# Mutating a nanobody against an RNA-directed DNA polymerase

The target is an RNA-directed DNA polymerase from Papilionoidea, possibly just one domain of it.

Target sequence: MAETPADFPVDVDLIASATKRDRTLSRVSHYVLSGWPDRVTDSELRPYWLHRSELSFHEECILFGCRVVVPPSLREPCLGALHKTHAGVVQTNALARSYVWWPQLNHDI

Starting nanobody, numbered sequentially along the chain: QVQLVESGGGLVQAGGSLRLSCAASGITVSTYYMGWYRQAPGKERELVAGIIAYTDTTYYADSVKGRFTISRDNAKNTVYLQMNSLKPEDTAVYYCAASNGFLGRSRYWGQGTQVTVSS

In silico complex, binder last:
């Protein structure tokens, strides 16, 4: 029985603020709310467009399914904080895959 | 029972400095996200500064970057906001917040402390 997920070290307000400031994610949020074009040519937008059916917008954050999309500026701090909850490398990666998402997350783990 | 108690607010001239304190009980400031927020009359509450749980990583709103510094003292279980080069537009009620739940599910607030910056 899985009782409680680990505490999550990055607050939703921080993610929302960083999402607004991020050039790519502010455009993604616009497309999630207003609809995606049939094609995108911007290489930074392409990974989000490919997963567009799984993206939603809640409480000023972008979600990928149930996972929160973390803006670039918060990715390294987020992984570092998850690691400091005493989870080993394997457990830290499993926690990240459960709660957060971004393109190439598996590469950054 | 979680309590966050802000102190250190007051009236200050433009260009001056204040240090706000948030004394916490019922939580450990090092294992919680700790943030300072402010709300001016007729405006929505805005994030000013934050410090990520388990780390020394900090975040600042653009309007205060370079002037304000968030820090914590784990021995006193207290979070600070050092506010330098204060401007009249910094006038607001300042609130301390703490959270550790996914998507903010476990968030606590203090009662706030008034900061007034006169020109």
């Amino acid at each position: 029985m899985a009782e409680t997920p680990a505490d999550f070290p990055v607050d939703v307000d921080l993610i929302a603020s960083a999402t607004k400031r991020d050039r790519t994610l502010s455009r993604v949020s616009h497309y999630v709310l207003s609809g995606w074009p049939d094609r995108v040519t911007d290489s930074e937008l392409r990974p989000y467009w490919l997963h567009r059916s799984e993206l939603s917008f809640h409480e000023e954050c972008i979600l990928f399914g149930c996972r929160v999309v973390v803006p670039p500026s918060l990715r390294e701090p987020c992984l570092g904080a998850l690691h400091k909850t005493h989870a080993g490398v394997v457990q830290t990666n499993a926690l990240a895959r459960s709660y957060v998402w971004w393109p190439q997350l598996n590469h950054d783990i | 029972q979680v309590q966050l108690v802000e102190s250190g607010g007051g009236l200050v001239q433009a260009g001056g400095s204040l240090r706000l304190s948030c004394a916490a009980s019922g939580i450990t400031v090092s294992t919680y996200y700790m943030g300072w927020y402010r709300q001016a009359p007729g405006k929505e509450r805005e994030l000013v500064a934050g410090i990520i749980a388990y780390t020394d990583t900090t975040y600042y709103a653009d309007s205060v970057k370079g002037r304000f510094t968030i820090s914590r003292d784990n021995a006193k279980n207290t979070v600070y906001l050092q506010m330098n080069s204060l401007k009249p537009e910094d006038t607001a009620v300042y609130y301390c917040a703490a959270s550790n739940g996914f998507l903010g599910r476990s968030r606590y607030w203090g009662q706030g402390t008034q900061v007034t910056v006169s020109s």

The structures and the effect of every mutation are computed, not measured.

## T55S

The binder's T55, in CDR2, rests against target A81. As far as predicted binding goes, T55S is neutral, so the starting design remains the parent, the best design so far. Serine makes no lasting contact, but neighbouring Y54 reaches A81, which may compensate.

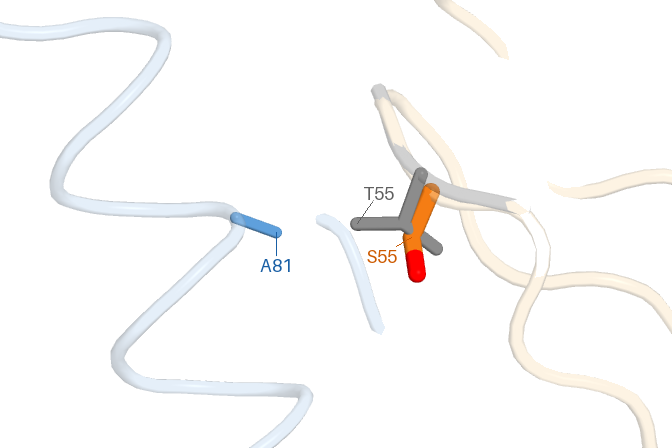
T55S near target A81, with the old side chain gray, the new one orange and target residues blue. Only one of the repeated predictions is pictured each time, with dashes for its possible hydrogen bonds; the text goes by what most predictions agree on, which may be fewer bonds.

## Y59I + G101N

CDR2's Y59 lies across target L14, S17 and R21, hydrogen bonding to the last two, while CDR3's G101 grazes target F8. Flagging Y59I + G101N: probably far looser than the parent. No reliable pose emerges. Losing the broad tyrosine ring is a plausible cause, but so is replacing a flexible glycine.

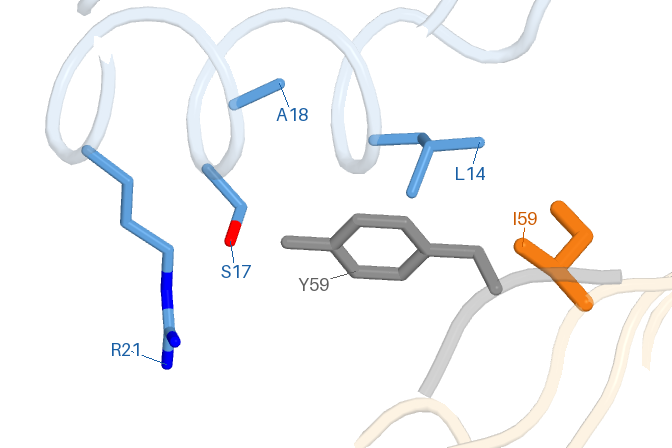
Y59I beside target L14, S17 and R21.

## T55V

Valine resembles T55, the binder's contact with target A81, but has a methyl in place of the hydroxyl. The predicted binding call for T55V is a gain, and this variant becomes the parent. V55 and Y54 now both touch target A81 and K84. A nonpolar branch probably suits the alanine and the lysine's hydrocarbon stem better than the hydroxyl of threonine or serine does.

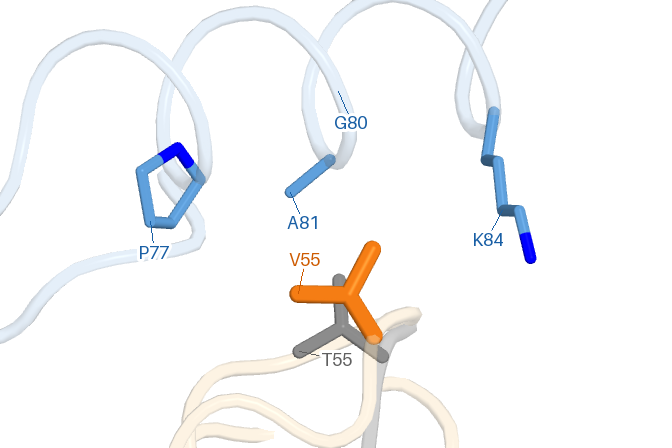
T55V among target P77, A81 and K84.

## Y33D

Y33, in CDR1, sits against target D11 and L14. For binding, Y33D is predicted to be strongly detrimental. The complex has no dependable pose. Aspartate likely fails both neighbours, repelling D11 and offering L14 little nonpolar surface.

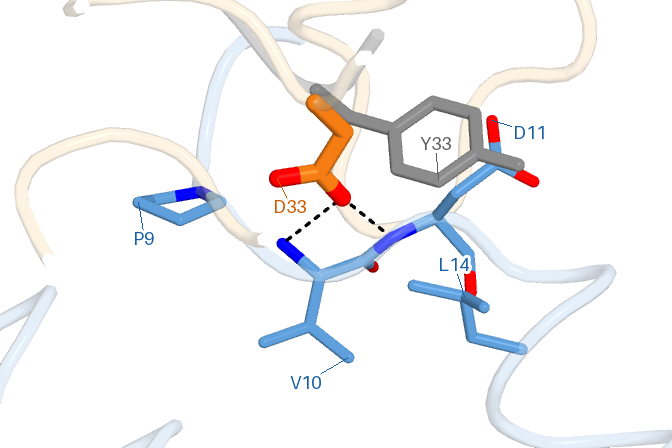
Y33D near target P9, D11 and L14.

## A53N + F102W

CDR2's A53 touches target P9 and shares a backbone hydrogen bond with it. CDR3's F102 contacts target F8, V68 and Y99. The pair is flagged as probably looser than the parent. N53 keeps the P9 contact without the hydrogen bond, and W102 trades V68 for target T4 and P5. Either loss could be responsible.

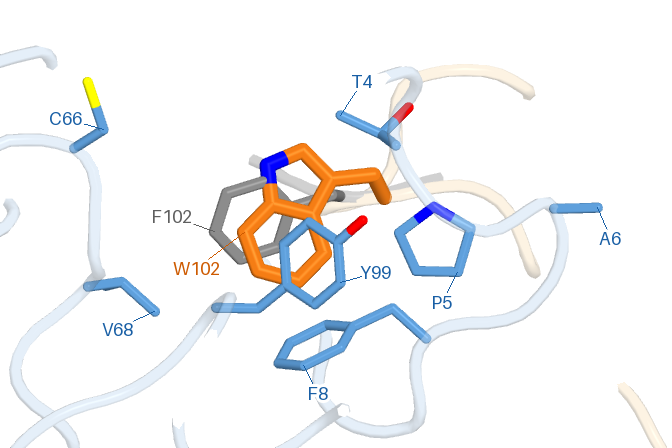
F102W among target T4, P5, F8, V68 and Y99.

## V55T + S106L

The binder's V55 touches target A81 and K84, whereas S106, in CDR3, has no regular partner. The predicted call for V55T + S106L is a large loss. T55 retains only A81, and L106 finds nothing to hold. Undoing the valine gain presumably accounts for some of this; the contacts do not show what the leucine costs.

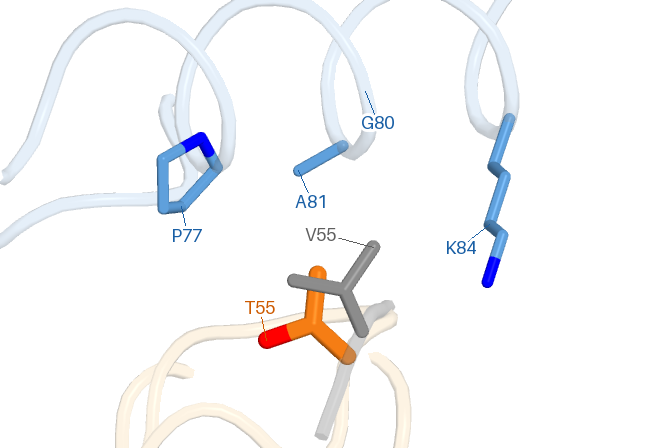
V55T beside target A81 and K84.

## Y33I + L103W

In the parent, Y33 meets target D11 and L14, and CDR3's L103 meets target V68. Y33I + L103W is predicted to benefit binding, and it becomes the parent, carrying V55 along.

I33 adds target P9 and V10 to the tyrosine's partners, and W103 lies against target V12, H58 and E59. The target's N-terminal loop also engages, with binder V2 and I27 on E3 and binder T31 on P5, though a few other contacts lapse, including Y54 with target K84. Better nonpolar fit is a reasonable explanation, but this variant cannot divide the credit.

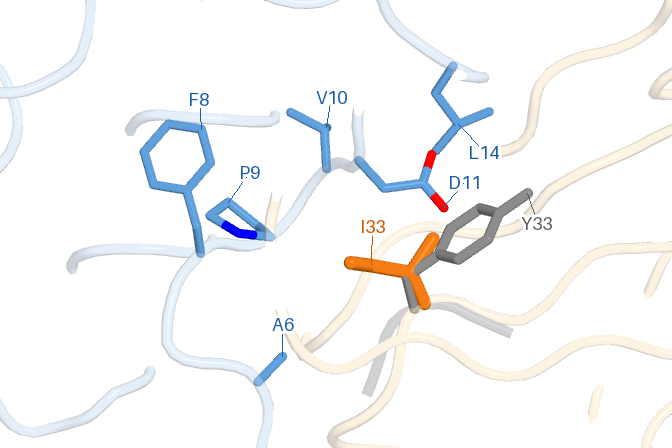
Y33I among target P9, V10, D11 and L14.

## Y32H

CDR1's Y32 leans on target T4 and hydrogen bonds to its backbone. Flagging Y32H: probably looser than the parent. H32 holds no target residue, and the V2, I27 and T31 contacts with target E3 and P5 vanish, although binder F102 picks up T4. Histidine may be too short to stand in for the tyrosine ring and hydroxyl.

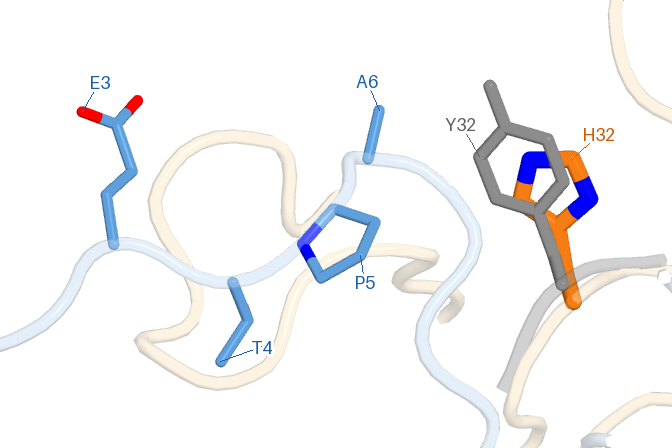
Y32H alongside target E3 to A6.

## V55S + N100D

The binder's V55 now touches only target A81. CDR3's N100 rests on target A6 and hydrogen bonds to the backbones of T4 and D7. The predicted binding call for V55S + N100D is a loss. S55 leaves A81, and D100 keeps A6 but neither hydrogen bond. Aspartate lacks asparagine's side-chain donor and brings negative charge to an acidic loop, yet giving up valine could also explain the result.

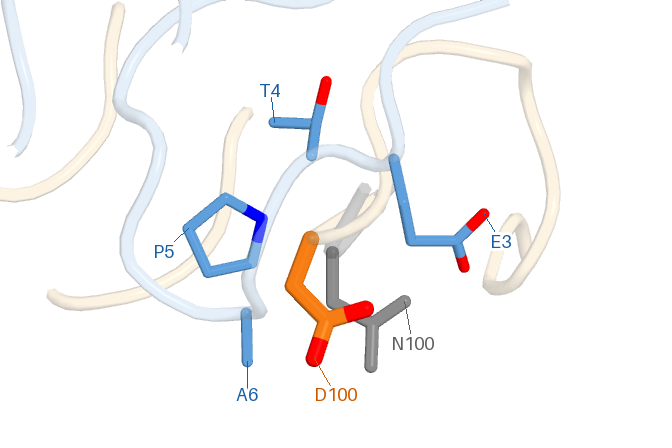
N100D alongside target E3 to A6.

## Y32D

This mutation puts a small acid in place of binder Y32, the partner of target T4. As far as predicted binding goes, Y32D is severely detrimental. No convincing pose remains. Like histidine, aspartate lacks tyrosine's reach, and its charge near target E3 may explain why it fares even worse.

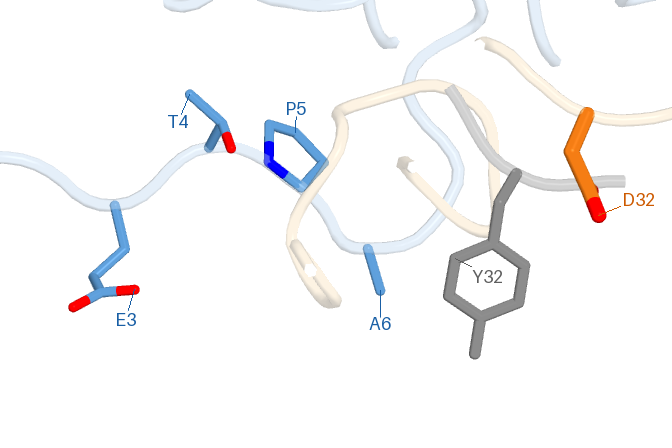
Y32D near target E3, T4 and P5.

## N100R

Here binder N100, with its links to target T4, A6 and D7, changes alone. N100R is flagged as probably looser than the parent. Arginine forms a salt bridge with D7, and nearby binder residues find new contacts, but asparagine's hydrogen bonds go, along with the V2, I27 and T31 contacts. Fitting the loop's backbone seems to matter more than complementing its charge.

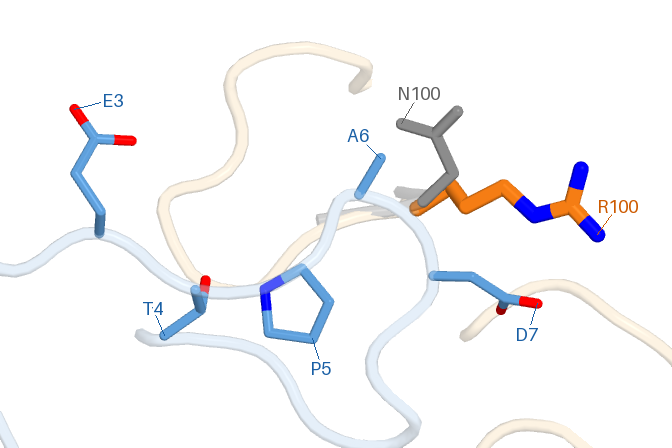
N100R alongside target E3 to D7.

## R107E

CDR3's R107 forms salt bridges with target D11 and D13. The predicted call for R107E is a large loss. The variant cannot be placed with confidence. Reversing the charge most likely turns two attractions into repulsions.

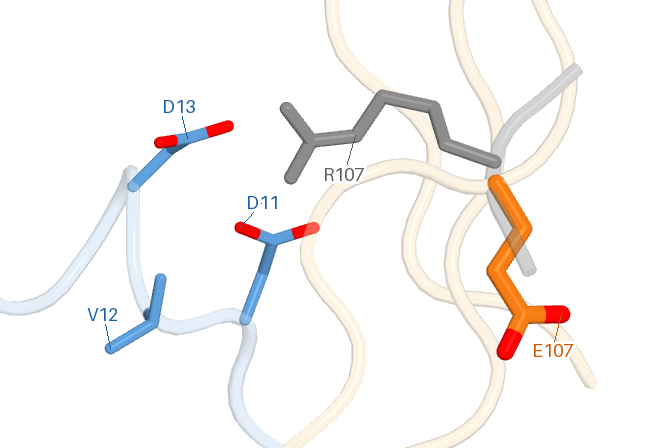
R107E facing target D11, V12 and D13.

## I33Y

The binder's I33 touches target P9, V10, D11 and L14; this variant restores tyrosine while keeping W103. For binding, I33Y is predicted to be detrimental. Y33 reaches only D11 and L14, and the V2, I27 and T31 contacts disappear, despite small additions elsewhere. This isolates a contribution from isoleucine, whose compact, branched shape probably fits the site better. What W103 adds by itself stays unresolved.

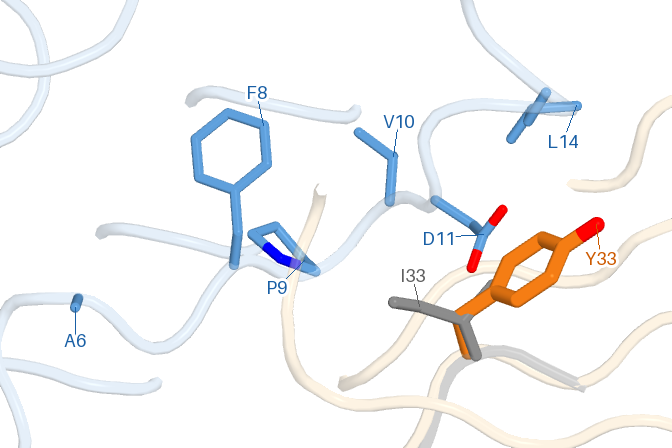
I33Y among target P9, V10, D11 and L14.

## Y59W + G101R

The binder's Y59 covers target L14, S17 and R21, and G101 only brushes target D7 and D11. Flagging Y59W + G101R: probably indistinguishable from the parent, which stays in place.

W59 keeps all three partners. R101 touches target A6 and hydrogen bonds to the backbone of T4, and Y54 gains target D7 and K84, while the V2, I27 and T31 contacts are lost. Another aromatic ring seems acceptable at 59, though the two mutations could be offsetting each other.

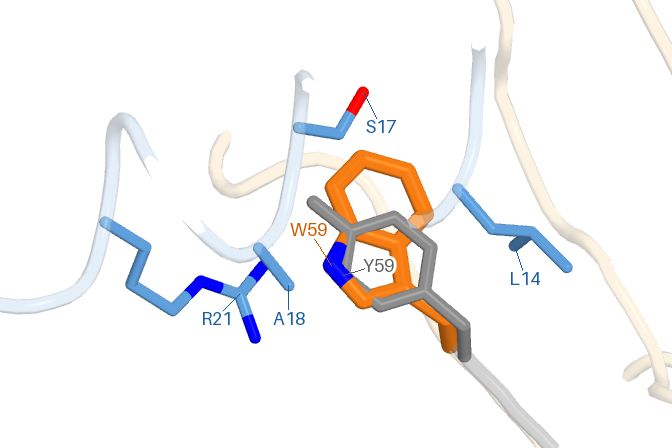
Y59W beside target L14, S17 and R21.

## Y59R

Now binder Y59 changes alone, on the same helical patch of target L14, S17 and R21. The predicted binding call for Y59R is a large loss. There is no trustworthy pose. Arginine would face a like charge in R21 and, as with isoleucine, supply no aromatic ring to cover the helix.

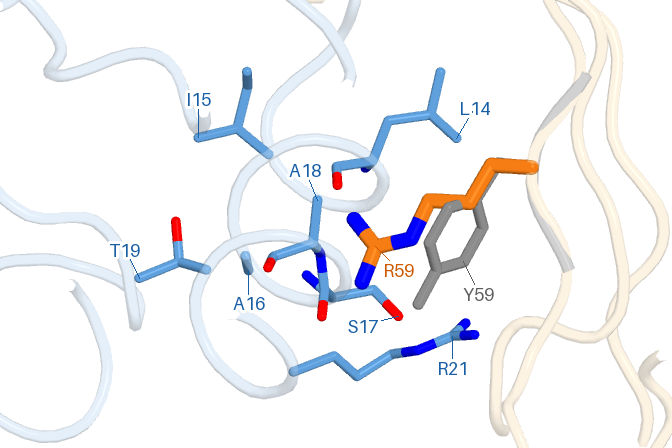
Y59R, laid onto the parent's pose, near target L14, S17 and R21.

## I27N

CDR1's I27 touches just one target residue, E3. I27N is predicted to be strongly detrimental to binding. No reliable pose is found. The E3 contact hardly explains this, since Y59W + G101R shed it at no net cost. Isoleucine may instead help hold CDR1 in shape, a job a polar asparagine would do poorly.

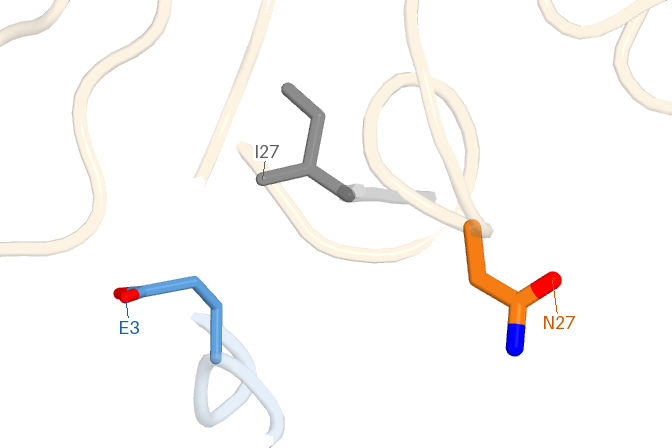
I27N, laid onto the parent's pose, near target E3.

## I33Y + Y54I

The binder's I33 spans target P9 to D11 and L14. Y54 contacts target A6 and T85 and hydrogen bonds to the A6 backbone. The pair is flagged as probably much looser than the parent. Its placement on the target is uncertain. Since I33Y alone costs less, Y54I likely adds harm, perhaps because isoleucine can neither bridge those residues nor donate that hydrogen bond.

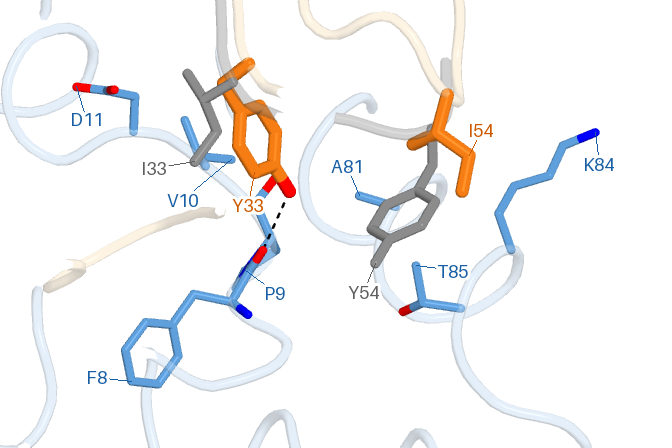
I33Y + Y54I near target F8 to D11, A81, K84 and T85.

## I33D + V55L

These mutations replace binder I33, on the target patch around V10 and L14, and V55, on target A81. The predicted call for I33D + V55L is a large loss. Again no credible pose results. Aspartate at 33 was already very costly by itself, probably through repelling target D11, so little can be inferred about leucine at 55.

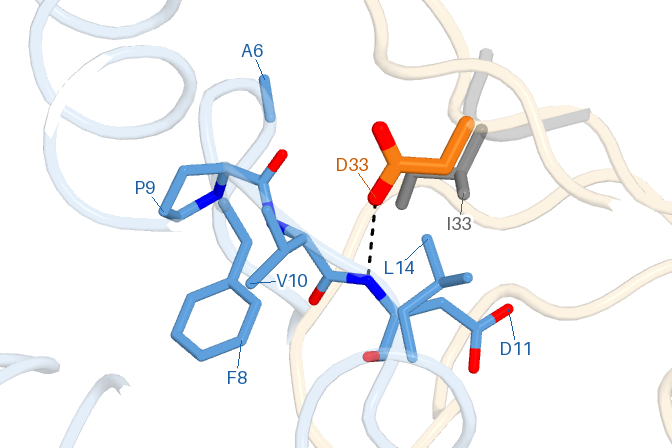
I33D among target P9, V10, D11 and L14.

## The best design

The best design carries Y33I + T55V + L103W. It is predicted to bind far better than the starting nanobody, with moderate confidence in the modelled interface.

Final sequence: QVQLVESGGGLVQAGGSLRLSCAASGITVSTYIMGWYRQAPGKERELVAGIIAYVDTTYYADSVKGRFTISRDNAKNTVYLQMNSLKPEDTAVYYCAASNGFWGRSRYWGQGTQVTVSS

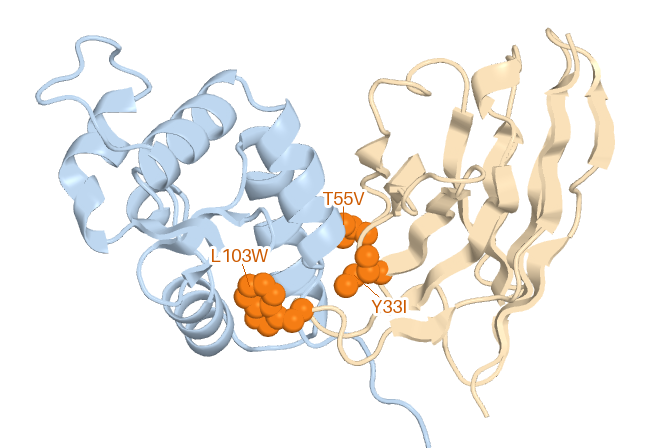
The final complex, with the target pale blue, the binder pale orange and the side chains that differ from the start as orange spheres.

## What this target wants from a binder

The predictions favor a binder that follows the target's N-terminal loop into the helix running through R21. At the centre, they favor branched, nonpolar I33 against target P9, V10, D11 and L14, and positive R107 against target D11 and D13. Binder position 59 appears to need an aromatic ring across target L14, S17 and R21: tyrosine, or possibly tryptophan.

Along the loop, the predictions favor binder Y32 and N100, and probably Y54, all of which hydrogen bond to the target's backbone. I27 is worth keeping, perhaps for the binder's own shape. Valine is preferred to threonine at 55, against target A81. F102 on target V12, I15 and V68, and W103 on target V12, H58 and E59, complete the modelled packing, although neither was changed alone.

The substitutions to avoid are acids at binder positions 32, 33 and 107, arginine at 59 or 100, histidine at 32 and asparagine at 27. Negative charge is predicted to suit this acidic stretch poorly, but a new salt bridge does not guarantee a gain when it displaces a side chain that already fits.